Substitutions in a nanobody modelled against aphid eIF2D

The starting design is a 124-residue nanobody (VHH) that the modelling cannot place reliably on its target, a sequence from eukaryotic translation initiation factor 2D of Schizaphis graminum that may represent a single domain. Every structure and binding outcome here is a prediction, with no measured affinity behind it.

Target sequence: MHRTEISVLNTDTKKNLKKKINNIEMTVNNRSGNKKVTLVNNLELYGVDVLKFSKECQHGVAASTTINDIPNAQNRQVQIQGSQVPFVYKLLTDQYKIPAKFIRGHETYIKKQKK

Starting nanobody: DVQLVESGGGLVQPGGSLRLSCAYSGSISTLLAMDWYRQAPGKERELVAGIYVGKSGSADSTNYADSVKGRFTISRDSAKNTVYLQMNSLKPEDTAVYYCNARFMNDEGLEQYWGQGTQVTVSS

Here is the predicted structure of the unmutated complex.
Amino acid sequence: MHRTEISVLNTDTKKNLKKKINNIEMTVNNRSGNKKVTLVNNLELYGVDVLKFSKECQHGVAASTTINDIPNAQNRQVQIQGSQVPFVYKLLTDQYKIPAKFIRGHETYIKKQKK
Amino acid sequence: DVQLVESGGGLVQPGGSLRLSCAYSGSISTLLAMDWYRQAPGKERELVAGIYVGKSGSADSTNYADSVKGRFTISRDSAKNTVYLQMNSLKPEDTAVYYCNARFMNDEGLEQYWGQGTQVTVSS
């Protein structure tokens, strides 16, 4: 018969560590030659389910997607074959209701690609 | 400001169970997500489980580290402003300080808060 006497660690010191959250980042990189990929970072910080998001991208642009693990677990990256920034931006703002001010990478891309 | 209070840690034998709680208060902001992390001595902090509050009428979604799938369950009680981590079939490698991490949307932006941590020790 064993009674475990555990001193409960009291962690309610009222001190909570606040950290600035990075914006969602979209970038288009060259893989090899003329092939491009779209990388989307910090989705999980904004409460986006990356498994669901990846499938939505795959179906929406008919392109391969990959979820890349990052050592910091808050930063799984979604990789989408091709140059897909306009689709991703619309998905985040329209379906996920993320305000545009928290999303980066579309304004530079749109400027460069507008025609 | 938001305040987070973790509880439920302790010393337990291998194969045992614990339930961690993370209660939040003082918030007029909307909770977007809550994660549990752990950090063992000399190691980097790692994600254990996350719960993502459903948007536009969607149900919450959950995610787990491979090392805890099938053993740990994350859940949310919105009436109590609390997220739980049920930890079953505990192993010595689960020994760590466990932290909750909450992300909120408010009028000024998106903010992230960490709790102070609660110790979990799994030992014979």
């Amino acid at each position: 018969m064993h009674r475990t006497e555990i001193s409960v660690l009291n962690t309610d010191t009222k001190k909570n560590l606040k950290k600035k959250i990075n914006n969602i980042e979209m970038t288009v990189n060259n893989r090899s030659g003329n092939k491009k990929v779209t990388l989307v970072n910090n989705l999980e910080l904004y409460g986006v389910d990356v498994l669901k998001f990846s499938k939505e991208c795959q179906h929406g642009v008919a392109a391969s997607t990959t979820i890349n693990d990052i050592p910091n677990a808050q930063n799984r990256q979604v990789q989408i074959q091709g140059s897909q920034v306009p689709f991703v931006y619309k998905l985040l703002t329209d379906q996920y209701k993320i305000p545009a001010k928290f999303i980066r990478g579309h304004e530079t891309y749109i400027k460069k690609q507008k025609k | 400001d938001v305040q987070l209070v973790e509880s439920g840690g302790g010393l337990v034998q291998p194969g045992g169970s614990l339930r961690l709680s993370c209660a939040y208060s003082g918030s007029i902001s909307t909770l977007l997500a809550m994660d549990w992390y752990r950090q063992a001595p000399g190691k980097e902090r790692e994600l254990v489980a996350g719960i993502y509050v459903g948007k536009s009428g969607s149900a919450d979604s959950t995610n787990y580290a491979d090392s805890v799938k099938g053993r740990f369950t994350i859940s949310r009680d919105s009436a109590k402003n609390t997220v739980y981590l049920q930890m079953n079939s505990l192993k010595p490698e689960d020994t760590a300080v466990y932290y909750c991490n909450a992300r909120f949307m408010n009028d000024e932006g998106l903010e992230q808060y960490w709790g102070q941590g609660t110790q979990v020790t799994v030992s014979s």

Residues are numbered sequentially along each chain, not by an antibody scheme. Each mutant is compared with the parent sequence, the best design up to that point.

1. Lys55His, in the nanobody's CDR2, leaves predicted binding unchanged. A long, charged side chain becomes a shorter, mostly neutral ring, but neither version docks convincingly, so there are no contacts to interpret. The parent sequence keeps Lys55.

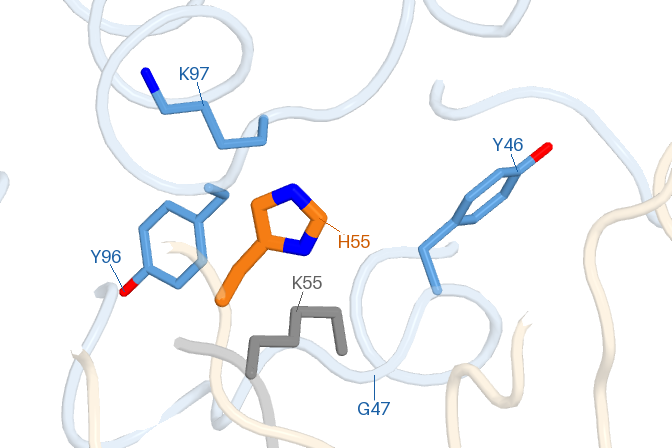
Lys55His near target Tyr46, Gly47, Tyr96 and Lys97, with the old side chain in gray, the new one in orange and target residues in blue. The close-ups each come from a single predicted structure, whose polar contacts are dashed; the discussion ignores those that don't recur across predictions.

2. With Gly109Ala, in CDR3, predicted binding is improved. The complex now has a credible pose, in which the new methyl group just grazes target Phe102. So faint a contact hardly explains the gain; more plausibly, alanine restricts the loop's backbone and favors a shape that can dock. Ala109 is carried forward.

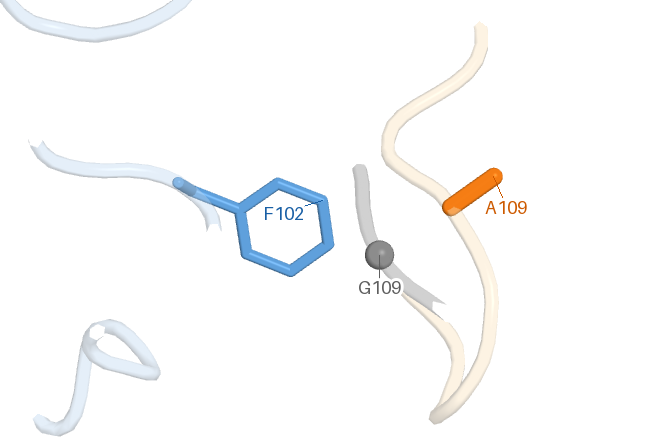
Gly109Ala beside target Phe102.

3. Leu110Ile, next along CDR3, gives a lower predicted affinity. Leucine rests against target Ile21 and Tyr46, whereas the mutant has no reliable placement. The two side chains are equal in size and similarly hydrophobic, which suggests that branching next to the backbone fits poorly here. Leu110 stays.

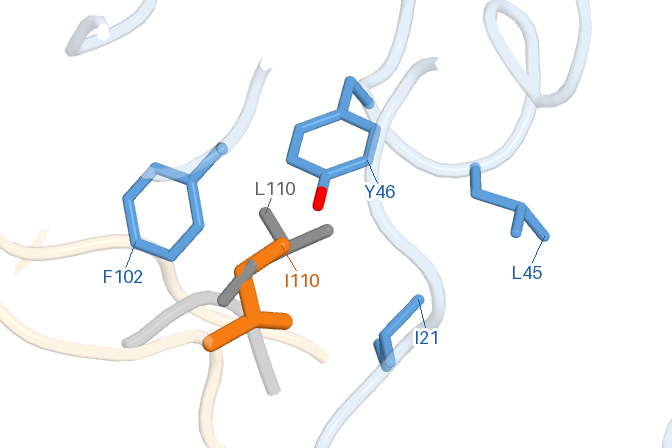
Leu110Ile with target Ile21, Leu45, Tyr46 and Phe102.

4. Met105Asp, also in CDR3, makes essentially no difference to predicted binding. Methionine lies against target Pro99 and Phe102. Aspartate keeps the Phe102 contact and forms a salt bridge with target Lys101, perhaps making up for lost hydrophobic packing. The nanobody docks differently, however, so this is more than a local exchange. The parent sequence is retained.

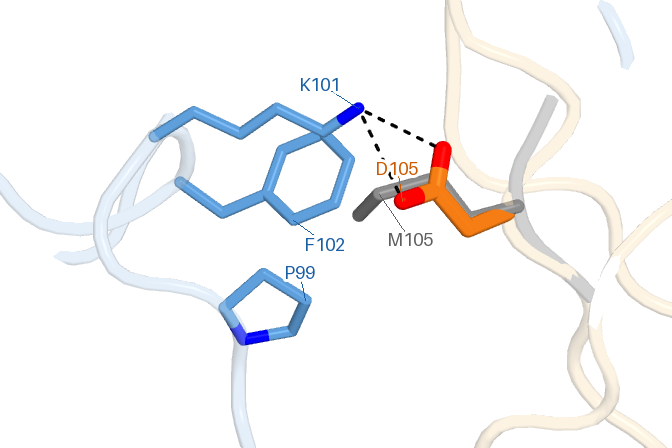
Met105Asp with target Pro99, Lys101 and Phe102, the earlier binder overlaid on the new pose.

5. Predicted binding is unchanged by Met105Leu. Leucine reaches target Phe102 but not Pro99. Elsewhere, nanobody Leu110 picks up target Leu45, while nanobody Gln112 loses its backbone hydrogen bond to Lys19 and its contact with Ile21, and nanobody Tyr113 leaves Lys18. The changes apparently balance, and Met105 remains.

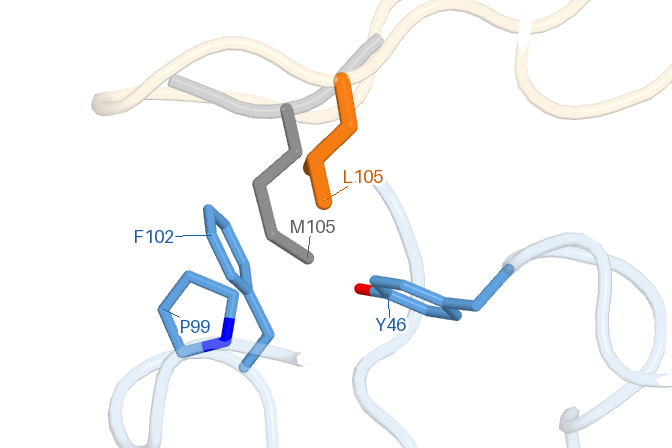
Met105Leu with target Tyr46, Pro99 and Phe102.

6. Asp35Glu, at the end of CDR1, makes predicted binding weaker. Aspartate only brushes target Gln74, and with glutamate the pose becomes uncertain. The charge is conserved, so the extra length may be the problem, possibly within the nanobody itself. The substitution is dropped.

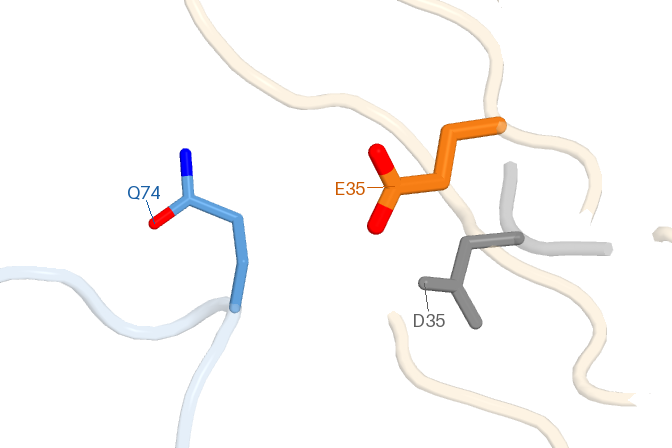
Asp35Glu near target Gln74.

7. Asp35Pro reduces predicted binding. Again the marginal contact with target Gln74 gives way to a complex with no dependable pose. Proline lacks a backbone NH and could disturb the local fold. Taken with glutamate, this hints that Asp35 supports the shape of the binding surface, although its target contact cannot show that. Asp35 is kept.

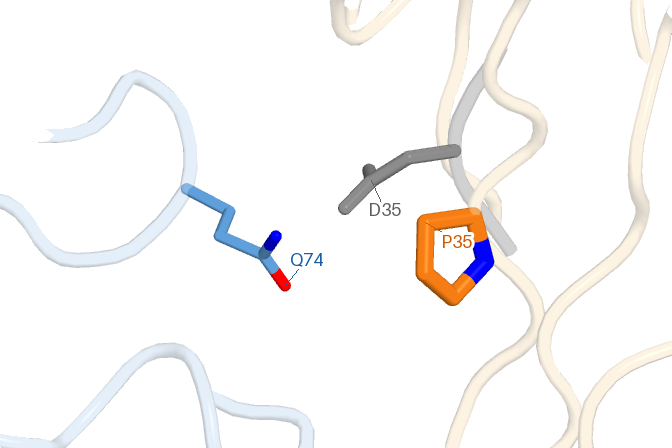
Asp35Pro near target Gln74.

8. For Leu32Val, in CDR1, predicted affinity is higher. Leucine leans on target Tyr46, while the shorter valine only skims Tyr46 and Gly47. The gain appears elsewhere: nanobody Tyr52 now hydrogen-bonds to target Glu44 and settles against both Glu44 and Val48. Removing a little bulk probably lets CDR2 come closer. Val32 joins the parent sequence.

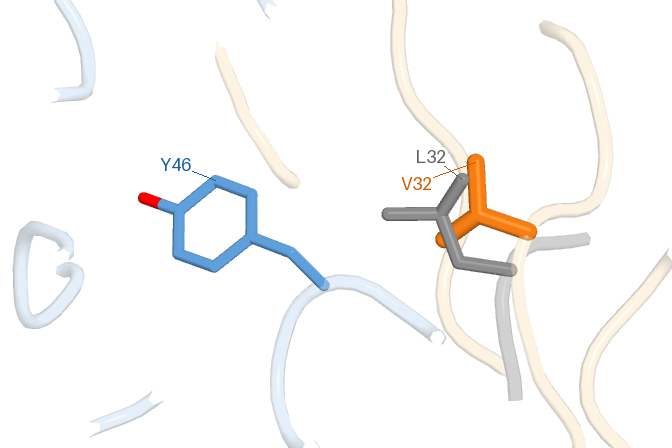
Leu32Val beside target Tyr46.

9. Leu110Gly makes predicted binding much stronger. The leucine's contacts with target Ile21 and Tyr46 are replaced by a hydrogen bond between the backbones of Gly110 and Ile21. Nanobody Asp1 also gains a salt bridge to target Lys18, nanobody Gln112 lies against Lys19, and nanobody Val32 closes onto Tyr46. The likely reading, which also fits the isoleucine mutant, is that a bulky side chain here keeps CDR3 from lying along the target's strand. Glycine frees both space and backbone angles, and it is carried forward.

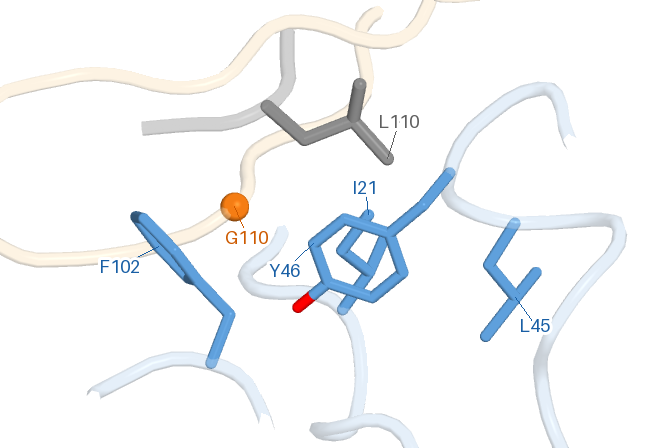
Leu110Gly with target Ile21, Leu45, Tyr46 and Phe102.

10. Met105Leu, made now in the Gly110 background, lowers predicted affinity. Methionine spans target Tyr46, Pro99 and Phe102; leucine holds the two aromatic rings but again misses Pro99. Nanobody Glu108 gains a backbone hydrogen bond to target Lys101, while nanobody Ala109 loses its contact with Lys20. Methionine's flexible reach may count for more with CDR3 seated this way, which would explain why the same substitution was neutral earlier. Met105 stays.

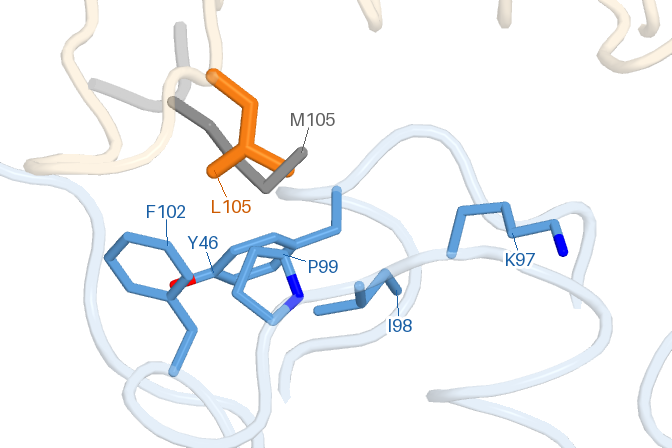
Met105Leu with target Tyr46, Lys97, Ile98, Pro99 and Phe102.

11. With Ala33Met, in CDR1, predicted binding is greatly reduced. Alanine sits just within reach of target Gly47, and the methionine mutant cannot be placed with confidence. A glycine lets a partner approach very close to the target backbone, probably leaving no room for a long side chain. The parent sequence is kept.

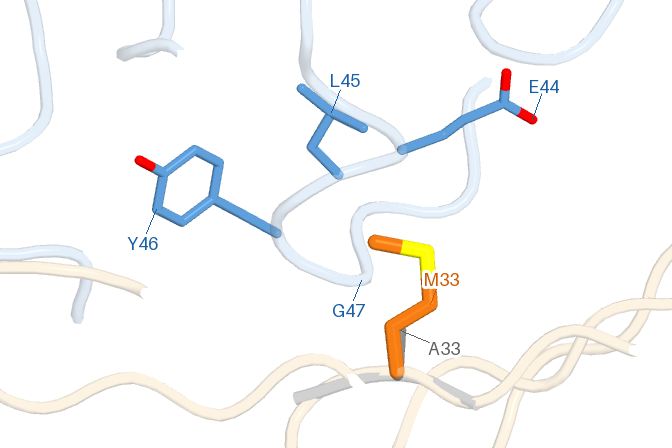
Ala33Met with target Glu44, Leu45, Tyr46 and Gly47, the mutant overlaid on the earlier design's pose.

12. Ala33Arg gives a far lower predicted affinity. The light touch on target Gly47 is again exchanged for an unreliable pose, even though target Glu44 is nearby as a possible charge partner. Since a hydrophobic and a charged replacement fare alike, size is the likeliest cause. Ala33 remains.

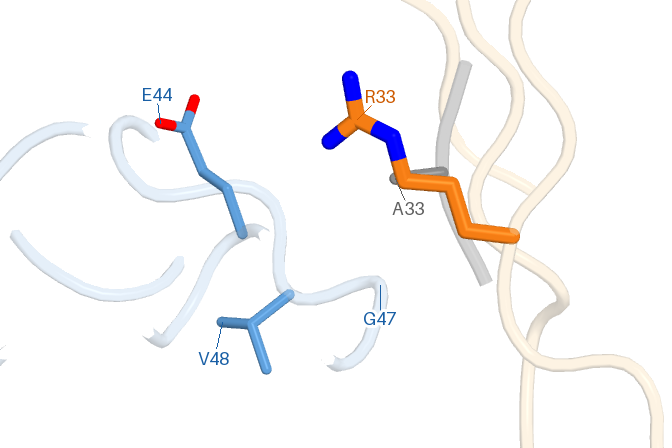
Ala33Arg with target Glu44, Gly47 and Val48.

13. Predicted binding is weaker with Asp107Lys, in CDR3. Asp107 hydrogen-bonds through its backbone to target Lys101, whereas lysine makes only glancing contact with Pro99 and Lys101. Nanobody Ala109 also comes away from target Lys20. Reversing the charge beside a target lysine may push the loop off this basic surface. Asp107 is retained.

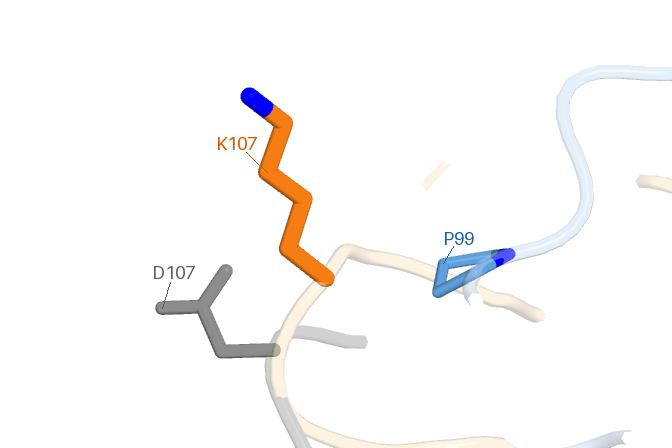
Asp107Lys near target Pro99, the earlier binder overlaid on the new pose.

14. Ser58Arg, in CDR2, improves predicted binding. Serine scarcely reaches target Lys52. Arginine extends to form a salt bridge with target Glu56, and both hydrogen-bonds to and lies against Tyr96. The pose shifts, bringing nanobody Lys55 and Ser56 against target Lys97. These gains evidently outweigh the closeness of the arginine's charge to Lys52, and Arg58 enters the parent sequence.

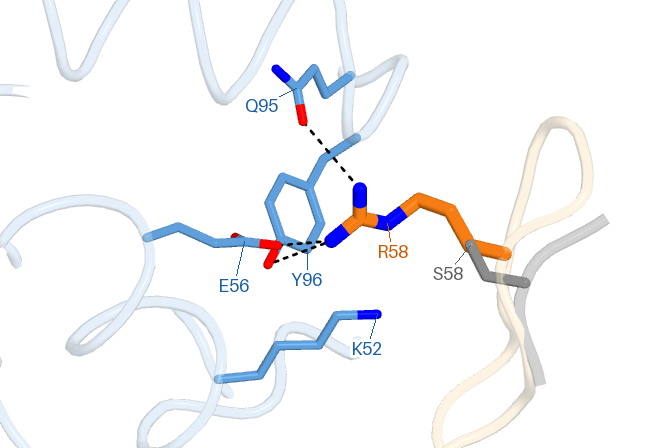
Ser58Arg with target Lys52, Glu56, Gln95 and Tyr96.

15. Lys55Ser leaves predicted binding about where it was. Lysine lies alongside target Lys97; serine keeps that contact, adds one with Tyr96 and hydrogen-bonds to the backbone of Gln95. The extra contacts bring no clear gain, so the position seems tolerant. Lys55 stays.

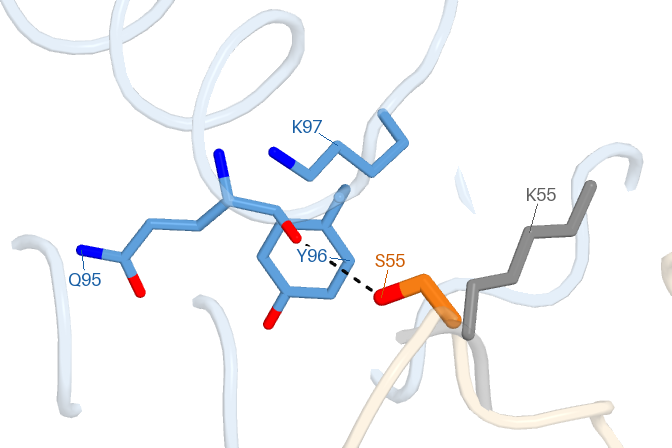
Lys55Ser with target Gln95, Tyr96 and Lys97.

16. Val32Ile makes predicted binding much weaker. Both side chains rest on target Tyr46, but nanobody Lys55 and Ser56 lose their contacts with target Lys97. As with the original leucine, one carbon more than valine seems to keep CDR2 from seating fully, though the contacts only partly explain so large a drop. Val32 is kept.

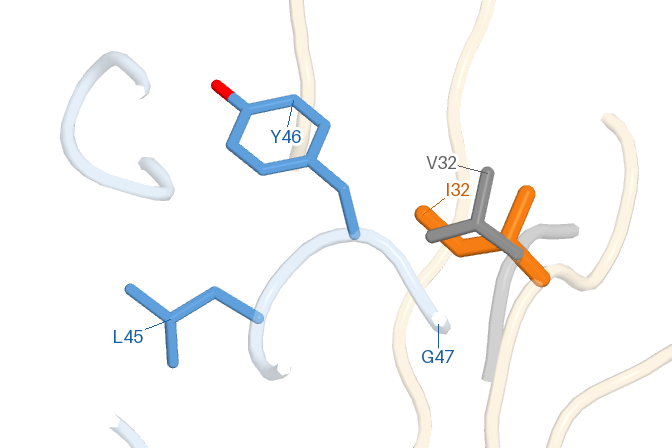
Val32Ile with target Leu45, Tyr46 and Gly47.

The best design is the mutant from trial 14, carrying Leu32Val, Ser58Arg, Gly109Ala and Leu110Gly. Its predicted binding is much stronger than that of the starting design, and its interface is modelled with confidence.

Final nanobody: DVQLVESGGGLVQPGGSLRLSCAYSGSISTLVAMDWYRQAPGKERELVAGIYVGKSGRADSTNYADSVKGRFTISRDSAKNTVYLQMNSLKPEDTAVYYCNARFMNDEAGEQYWGQGTQVTVSS

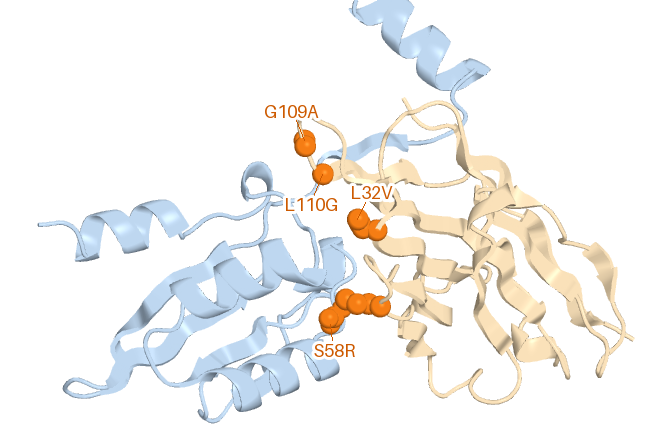
The final complex, with the target in pale blue, the nanobody in pale orange and side chains that differ from the start as orange spheres.

The predictions favor a binder that pairs its backbone with the target's Leu17–Ile21 stretch. Nanobody Gly110, Gln112 and Trp114 bond to target Ile21, Lys19 and Leu17 respectively, with glycine clearly preferred at 110 and alanine over glycine at 109. The acidic Asp1 and Glu111 of the nanobody complement target Lys18.

At the center, target Tyr46 is best met by a compact valine at nanobody position 32 and a flexible methionine at 105, which also covers Pro99 and Phe102. Alanine suits position 33, opposite target Gly47. Nanobody Tyr52 covers target Glu44 and Gly47–Asp49, and nanobody Arg103 bonds to the backbone of Glu44 and Leu45, although neither position was varied. At the CDR2 edge, the models favor a long, positive side chain at 58 that can reach target Glu56 and Tyr96, while 55 accepts lysine or serine.

The predictions argue against added bulk at nanobody positions 32 and 33, a large hydrophobic residue at 110, lysine at 107 near target Lys101, and glutamate or proline in place of Asp35. On this surface, making room for a close approach is often predicted to help binding more than adding a larger side chain.